The target is peptide deformylase from Bacillaceae.

Target sequence: MDDFVRENDPALRKVAREISVPFAKEHRELLQEMRTFLLNSQDTTLCKRYELRRGVGLAAPQLGKSVQLLTIYTSDEEGNQVDLQLANPKIVKQSEELIYLASGEGCLSVNRPVYGLVPRSATIEVEASIQSGKAFRGTFEGFTSIVLQHEIDHLQGILFYDRINKENPFHLLGNPCAKPVRDLQ

Starting binder sequence: SFLGEAEKFVARVKEMVEETDDPDFREFLQDILEIMEKYKGLFGNLTEENKLTIEAILVNFRSFLREQIDFDPDDKDELLDMIDHLLRVLRQ

The two are predicted to dock like this:
Amino acid sequence: MDDFVRENDPALRKVAREISVPFAKEHRELLQEMRTFLLNSQDTTLCKRYELRRGVGLAAPQLGKSVQLLTIYTSDEEGNQVDLQLANPKIVKQSEELIYLASGEGCLSVNRPVYGLVPRSATIEVEASIQSGKAFRGTFEGFTSIVLQHEIDHLQGILFYDRINKENPFHLLGNPCAKPVRDLQ
Amino acid sequence: SFLGEAEKFVARVKEMVEETDDPDFREFLQDILEIMEKYKGLFGNLTEENKLTIEAILVNFRSFLREQIDFDPDDKDELLDMIDHLLRVLRQ
């Protein structure tokens, strides 16, 4: 799982297709493969041994699969584990309040430095399907909100740097201006 | 002062540009210089908003640098230490 689709590949710019529920075997296996990669990328021993880039989220288009599947595996600001495998996610509400990841955003499909702030909604409400095929609805804020918006963007053919102000990459957007979400470590 | 420490940082990064044989590391150092120059007007005027902007710049550099496993470890460690020093001065 180290052959991610590169940023200049037109496949990353497509709008991903919704999938049917209950999930086909191939889609269940894809989600498990994506989740396993995230777990391995966060294991210090495996990262050093296999030279993995650390990731907290992944979308199926990054693997060349133009389907609406994403996975998230991370800790939030309170130390709670976030372990999501979602199909057909849709943001149904989002705050006007903006935040940004203080360290900037990155993406496993982008192998160059990209500087600047990515404004995100501080709070979002998402509807989706989970692996059992059941409906899912959740409200996310802070770091998890940022990660989820990043991965949902991939399903719409949007890369994180599309949202950076090209003329003033570190421009603080919003009124009141966007607030930083700092690295937990 | 933060301005004085930022000037020392920039001066050392310029030296590192000339010292390195790694074209990818050189390109990163040049990105640092370009961005530091673009935002230098903030370094002597540390409003709360300006501090947030400067912090984000320095943390962006640090985050990319930490991910680079192919950079020379001594160069990487020196640059990380320099970035961390500026962050400490900024946060005083």

All structures and effects on binding described here come from computation, and none was measured in an experiment.

How does A11→E + D31→E rate as a change to the starting binder, our baseline, in which A11 has no steady target contact and D31 lies against the target's Y115 and hydrogen-bonds to it?

Very harmful, most likely. The variant cannot be placed reliably on the target. The longer glutamate may fit poorly beside Y115, but the two mutations cannot be judged separately.

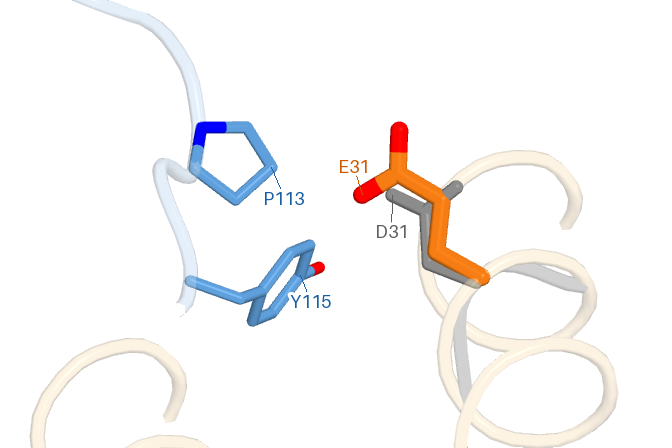
D31→E near the target's P113 and Y115, overlaid on the baseline pose, with the old side chain gray, the new one orange and target residues blue. Here and below, any dashes link polar atoms that lie close in one sampled model; a bond that most other predictions lack is treated as absent in the text.

What consequence does L52→F have, given that this leucine in the binder's third helix rests on the target's L172 and P180?

Predicted binding becomes much weaker. F52 loses both contacts and only grazes the target's Y100. A rigid ring is probably the wrong shape for this spot, even though it is hydrophobic.

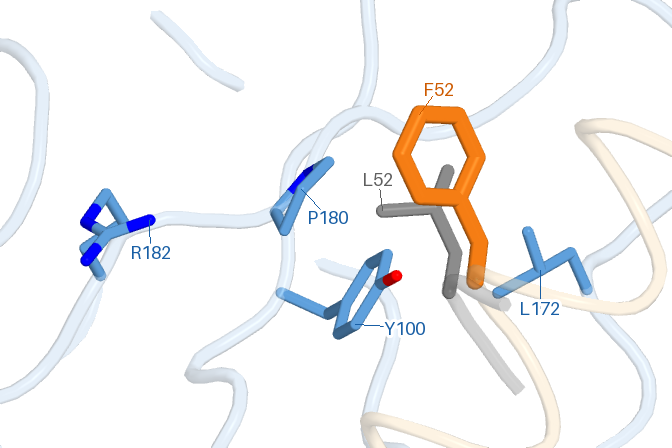
L52→F with the target's Y100, L172, P180 and R182.

Can you tell me whether D31→Y, which replaces the second-helix aspartate hydrogen-bonded to the target's Y115, damages the interface?

Yes, predicted binding suffers greatly. Y31 still touches Y115, but without the hydrogen bond, and the binder shifts. Its F28 and I35 leave Y115, and I35 meets the target's F170 while A56 loses it. The bulky ring may be pushing the helix out of place.

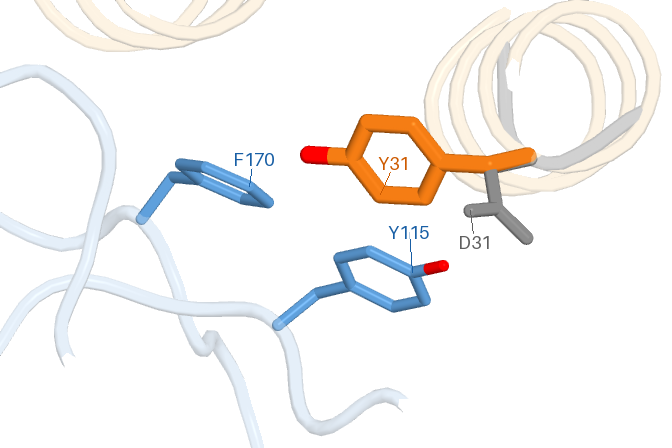
D31→Y with the target's Y115 and F170, the old binder overlaid on the new pose.

If we make A56→E + F64→I, changing third-helix residues that touch the target's F170 and P113 respectively, do we lose affinity?

Yes, predicted affinity falls. E56 trades F170 for the target's Y100 and L117, hydrogen-bonding to Y100, while I64 keeps P113 and adds Y115. The binder's F28 and N60 gain contacts too, though its L52 loses P180. Putting a charge among hydrophobic side chains may cost more than the new contacts return, but either mutation could be responsible.

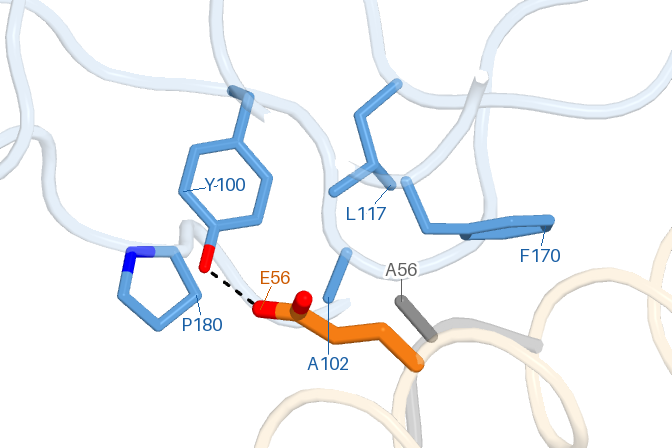
A56→E with the target's Y100, A102, L117, F170 and P180.

Is there any binding penalty from Y39→M, where the second-helix tyrosine leans on the target's F170 and hydrogen-bonds to both its backbone and N168?

Yes, a large predicted penalty, and no dependable binding pose emerges. Methionine has neither the ring nor the hydroxyl, so it probably cannot anchor the binder to this target loop.

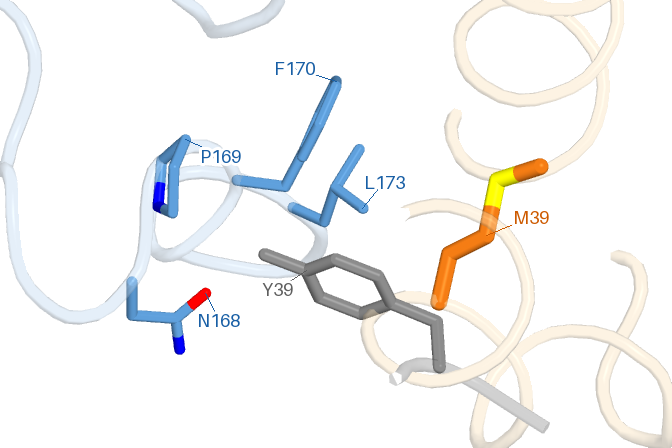
Y39→M with the target's N168, P169, F170 and L173.

How would you rate F61→Y, at a third-helix position that sits against the target's Y115?

Strongly harmful, by prediction. Y61 makes only glancing contact with Y115, and the binder's F28 loses that residue as well. The only addition is a hydroxyl, which suggests there is little room or no polar partner for it here.

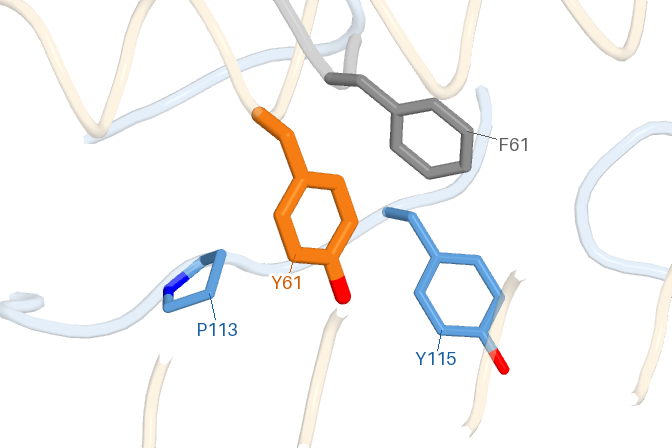
F61→Y with the target's P113 and Y115.

What does D31→T do to binding, as it removes the aspartate that touches and hydrogen-bonds to the target's Y115?

Binding is expected to become far weaker, and the model finds no convincing placement. Threonine is small and polar, but it is uncharged, branched and less comfortable in a helix. With the glutamate and tyrosine variants, this suggests that aspartate's particular combination of size and charge suits the position.

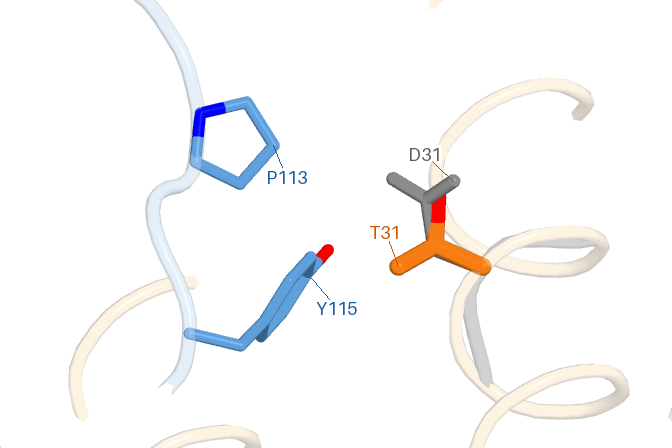
D31→T with the target's P113 and Y115, overlaid on the baseline pose.

Could you say whether L52→R, at the leucine touching the target's L172 and P180, harms the interface?

Yes, binding likely suffers. R52 merely brushes the target's Y100, L172, C177 and P180, and the salt bridge from the binder's E55 to the target's R182 disappears. Like phenylalanine, arginine seems unable to reproduce leucine's fit, and its positive charge may also disturb that ion pair.

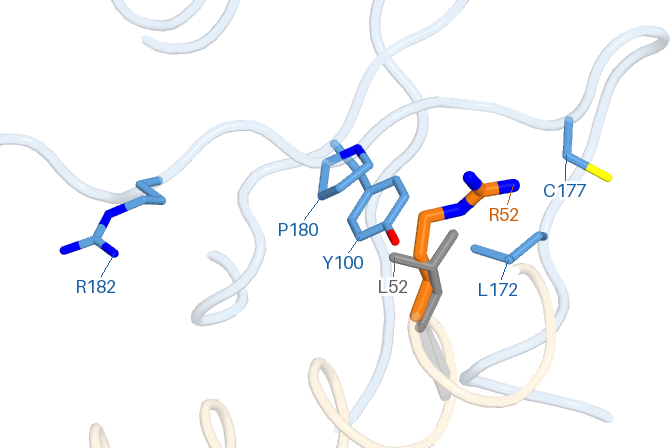
L52→R with the target's Y100, L172, C177, P180 and R182.

Do we lose affinity with I35→V + I57→S, when I35 in the second helix contacts the target's Y115 and I57 in the third contacts its F170?

Yes, predicted affinity falls sharply, and the binder's position becomes uncertain. Both mutations remove hydrophobic bulk beside a target ring, and they may loosen the binder's own helix packing too. Their separate shares are unknown.

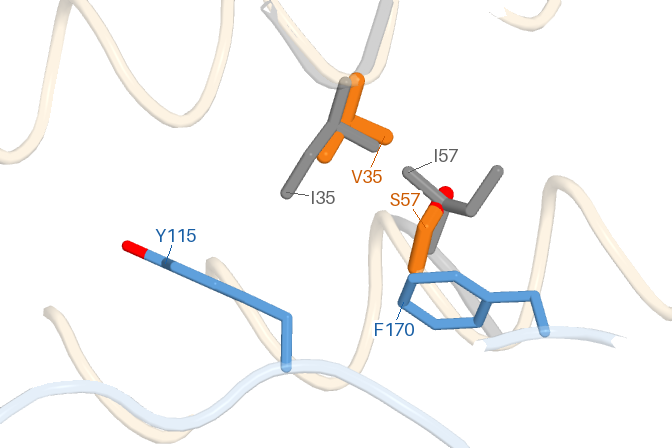
I35→V + I57→S with the target's Y115 and F170, overlaid on the baseline pose.

Any penalty from Y39→F + E49→L, given that Y39 hydrogen-bonds to the target's N168 and F170 backbone and lies on F170, while E49 touches its L172?

Yes, the prediction is a penalty. F39 touches F170 and Y115 but forms neither hydrogen bond, and L49 moves to the target's L173. The pose shifts, taking the binder's F28 and D31 from Y115 to P113. Loss of the hydroxyl is a plausible cause, as methionine lacks it too, although E49→L may contribute.

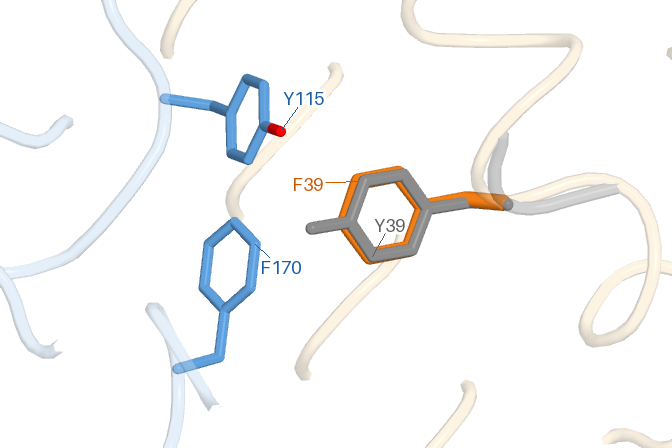
Y39→F with the target's Y115 and F170, the old binder overlaid on the new pose.

How does L52→I + F64→Y rate, where L52 meets the target's L172 and P180 and F64 meets its P113?

Harmful, most likely. Y64 keeps P113, but I52 gives up both partners for a faint contact with the target's Y100, and the binder's A56 moves from F170 to L117. The pair cannot be disentangled, yet every replacement of L52 has loosened the same contacts, so leucine's exact shape appears to matter.

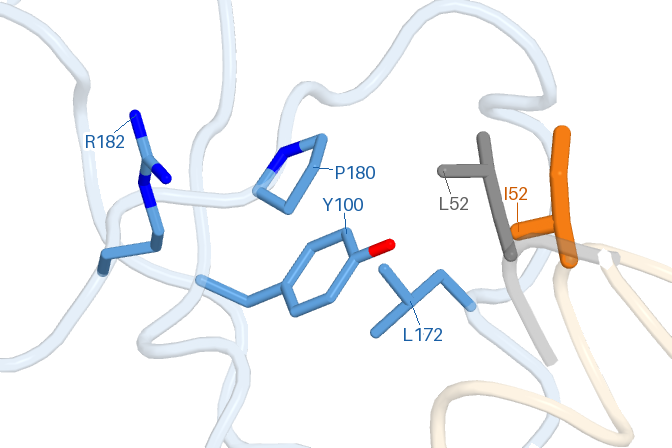
L52→I with the target's Y100, L172, P180 and R182.

What follows from F28→W, at a second-helix residue lying against the target's Y115?

Predicted binding becomes much weaker, with no trustworthy arrangement of the complex. The larger ring may crowd the interface or the binder's own helices, but there are no contacts to confirm this.

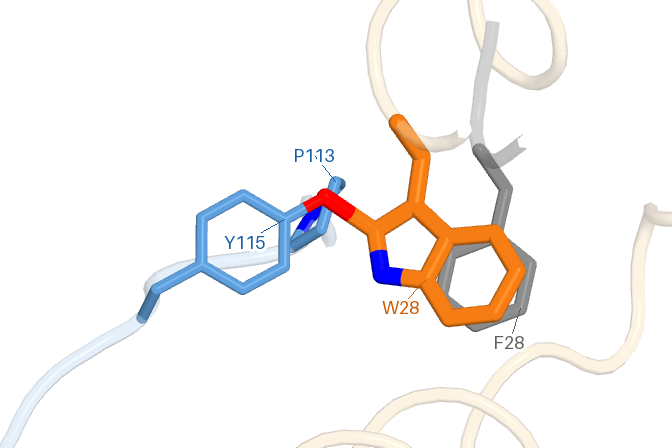
F28→W with the target's P113 and Y115.

Can you tell me whether N60→Q damages the interface, since this third-helix asparagine touches the target's F170 and hydrogen-bonds to the backbone of its S103 and G116?

No, it likely benefits binding, and this variant becomes the baseline. Q60 keeps F170 and the G116 hydrogen bond, and now lies along S103 and G104 instead of bonding to S103. The extra methylene probably lets it cover more of this loop while its amide still reaches the backbone. The gain comes even though the binder's F28 loses Y115 and its D31 loses the hydrogen bond to that residue.

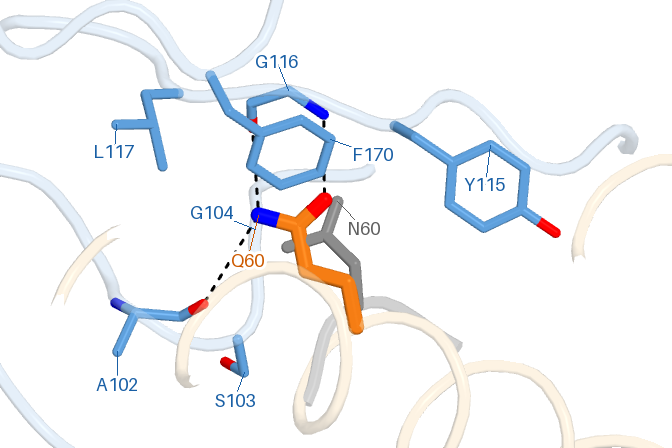
N60→Q with the target's A102, S103, G104, Y115, G116, L117 and F170.

If we make K38→R, at the second-helix lysine that hydrogen-bonds to the backbone of the target's E167, do we lose affinity?

No, predicted affinity stays about the same. R38 makes the same hydrogen bond, so either long, positive side chain seems able to serve. The baseline keeps lysine.

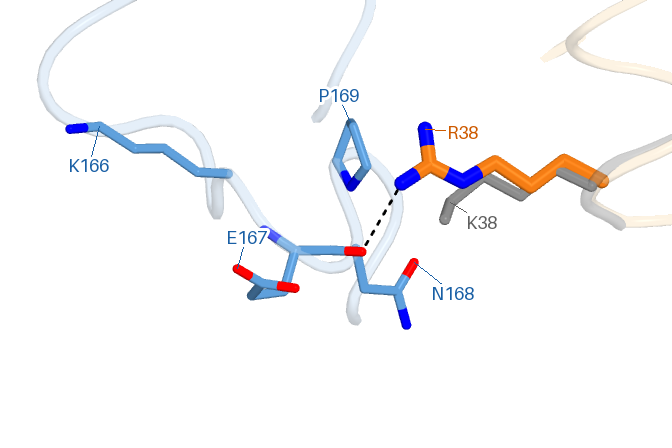
K38→R with the target's K166, E167, N168 and P169.

Is there a binding penalty from V59→L + F64→H, where V59 touches the target's S103 and F64 its P113?

None; the prediction is a bonus, and both mutations join N60→Q in the baseline. L59 reaches the target's A102 as well as S103. H64 keeps P113, adds Y115 and hydrogen-bonds to the V114 backbone. The binder's F28 gains P113 and its Q60 gains Y115, while D31 lets go of Y115. Leucine's reach and histidine's polar ring could both help, but neither is tested alone. D31's withdrawal also shows that direct contact may not fully explain its earlier sensitivity.

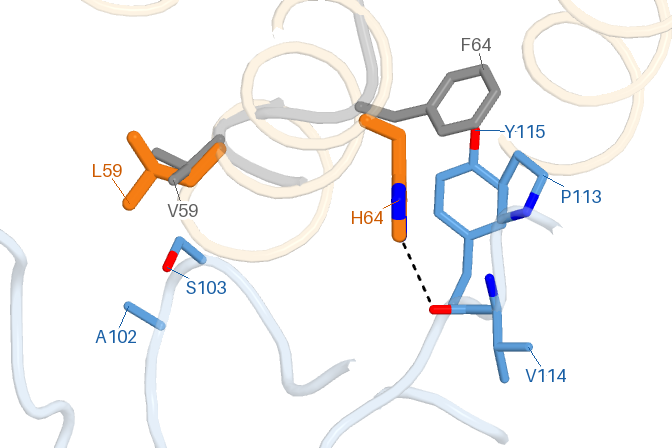
V59→L + F64→H with the target's A102, S103, P113, V114 and Y115.

How would you rate I35→Y + Q68→L, given that I35 rests on the target's Y115 and Q68, in a binder loop, just skims its P113?

Neutral, most likely, so the baseline stays. Y35 spans Y115 and F170, and L68 has no steady contact. The binder's D31 regains Y115, hydrogen bond included, but F28 loses P113 and Q60 loses Y115. These gains and losses may simply cancel.

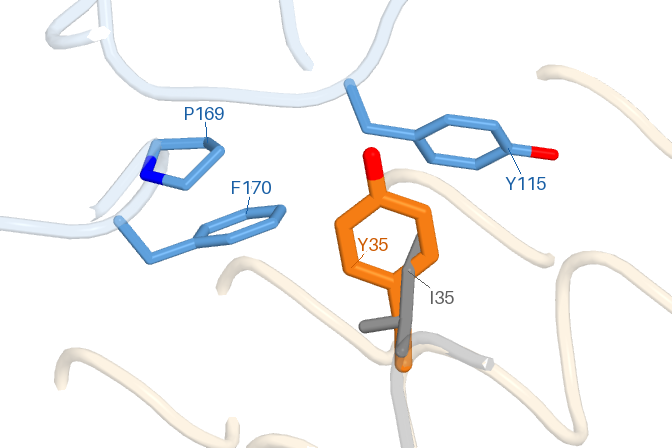
I35→Y with the target's Y115, P169 and F170.

What consequence does E49→Q have, at the third-helix glutamate that touches the target's L172?

Essentially none; predicted binding is about unchanged, and E49 is retained. Q49 touches L172 too, suggesting that this contact relies on the shape of the side chain more than on its charge.

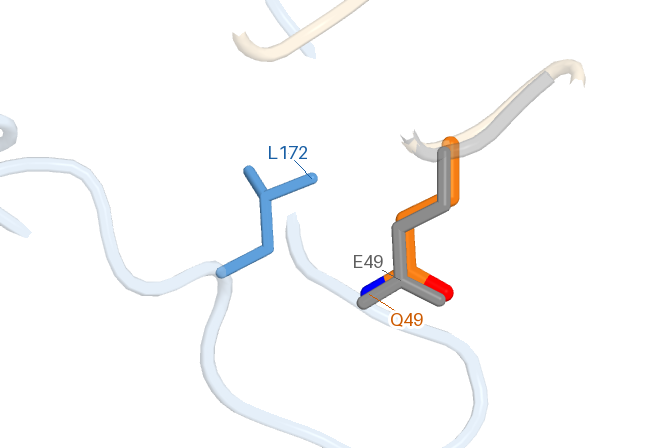
E49→Q with the target's L172.

Could you say whether F28→S + Q60→M harms the interface, when F28 touches the target's P113, and Q60 touches its S103, G104, Y115 and F170 and hydrogen-bonds to the G116 backbone?

Yes, binding likely suffers, and neither mutation is kept. S28 has no steady target contact. M60 retains glutamine's neighbors and adds L117, but touches G116 without a hydrogen bond. The missing ring, the missing amide or both could account for the decline.

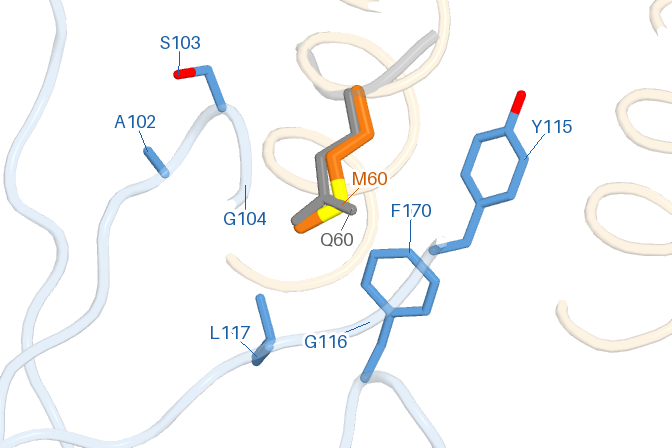
Q60→M with the target's A102, S103, G104, Y115, G116, L117 and F170.

Which design comes out best overall?

It is the one carrying V59→L + N60→Q + F64→H. It is predicted to bind far better than the starting binder, and its interface is modelled with confidence.

Final binder sequence: SFLGEAEKFVARVKEMVEETDDPDFREFLQDILEIMEKYKGLFGNLTEENKLTIEAILLQFRSHLREQIDFDPDDKDELLDMIDHLLRVLRQ

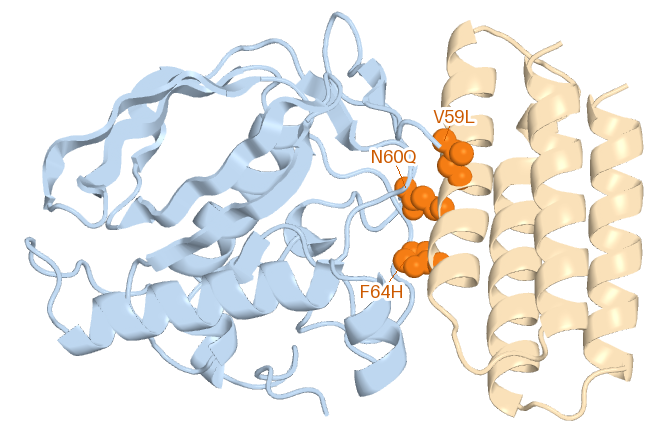
The whole final complex, with the target pale blue, the binder pale orange and the side chains that differ from the start as orange spheres.

So what does this target want from a binder?

The predictions favor close hydrophobic contact around the target's Y115 and F170, supported by hydrogen bonds to nearby loop backbone. On the binder, I35 and F61 meet Y115, A56 and I57 meet F170, and F28 lies on P113. Position 39 is best served by tyrosine, which offers F170 a ring and also bonds to its backbone and to N168. Position 52 favors leucine against the target's L172 and P180, beside the salt bridge from the binder's E55 to R182.

Glutamine is preferred at binder position 60, where it lies along the target's S103 and G104 and bonds to G116. Leucine at 59 and histidine at 64 are favored as a pair, reaching the target's A102 and the V114 backbone. There is some freedom at binder position 38 for lysine or arginine, at 49 for glutamate or glutamine, and apparently at 35 for tyrosine.

The predictions argue against replacing the binder's D31, Y39 or L52, enlarging F28 or adding a hydroxyl to F61. On the less certain evidence of paired mutations, they also disfavor shrinking F28, I35 or I57, placing a charge at 56 and removing the amide at 60. Extra contacts alone do not ensure stronger predicted binding; the favored changes extend the fit while keeping these anchors in place.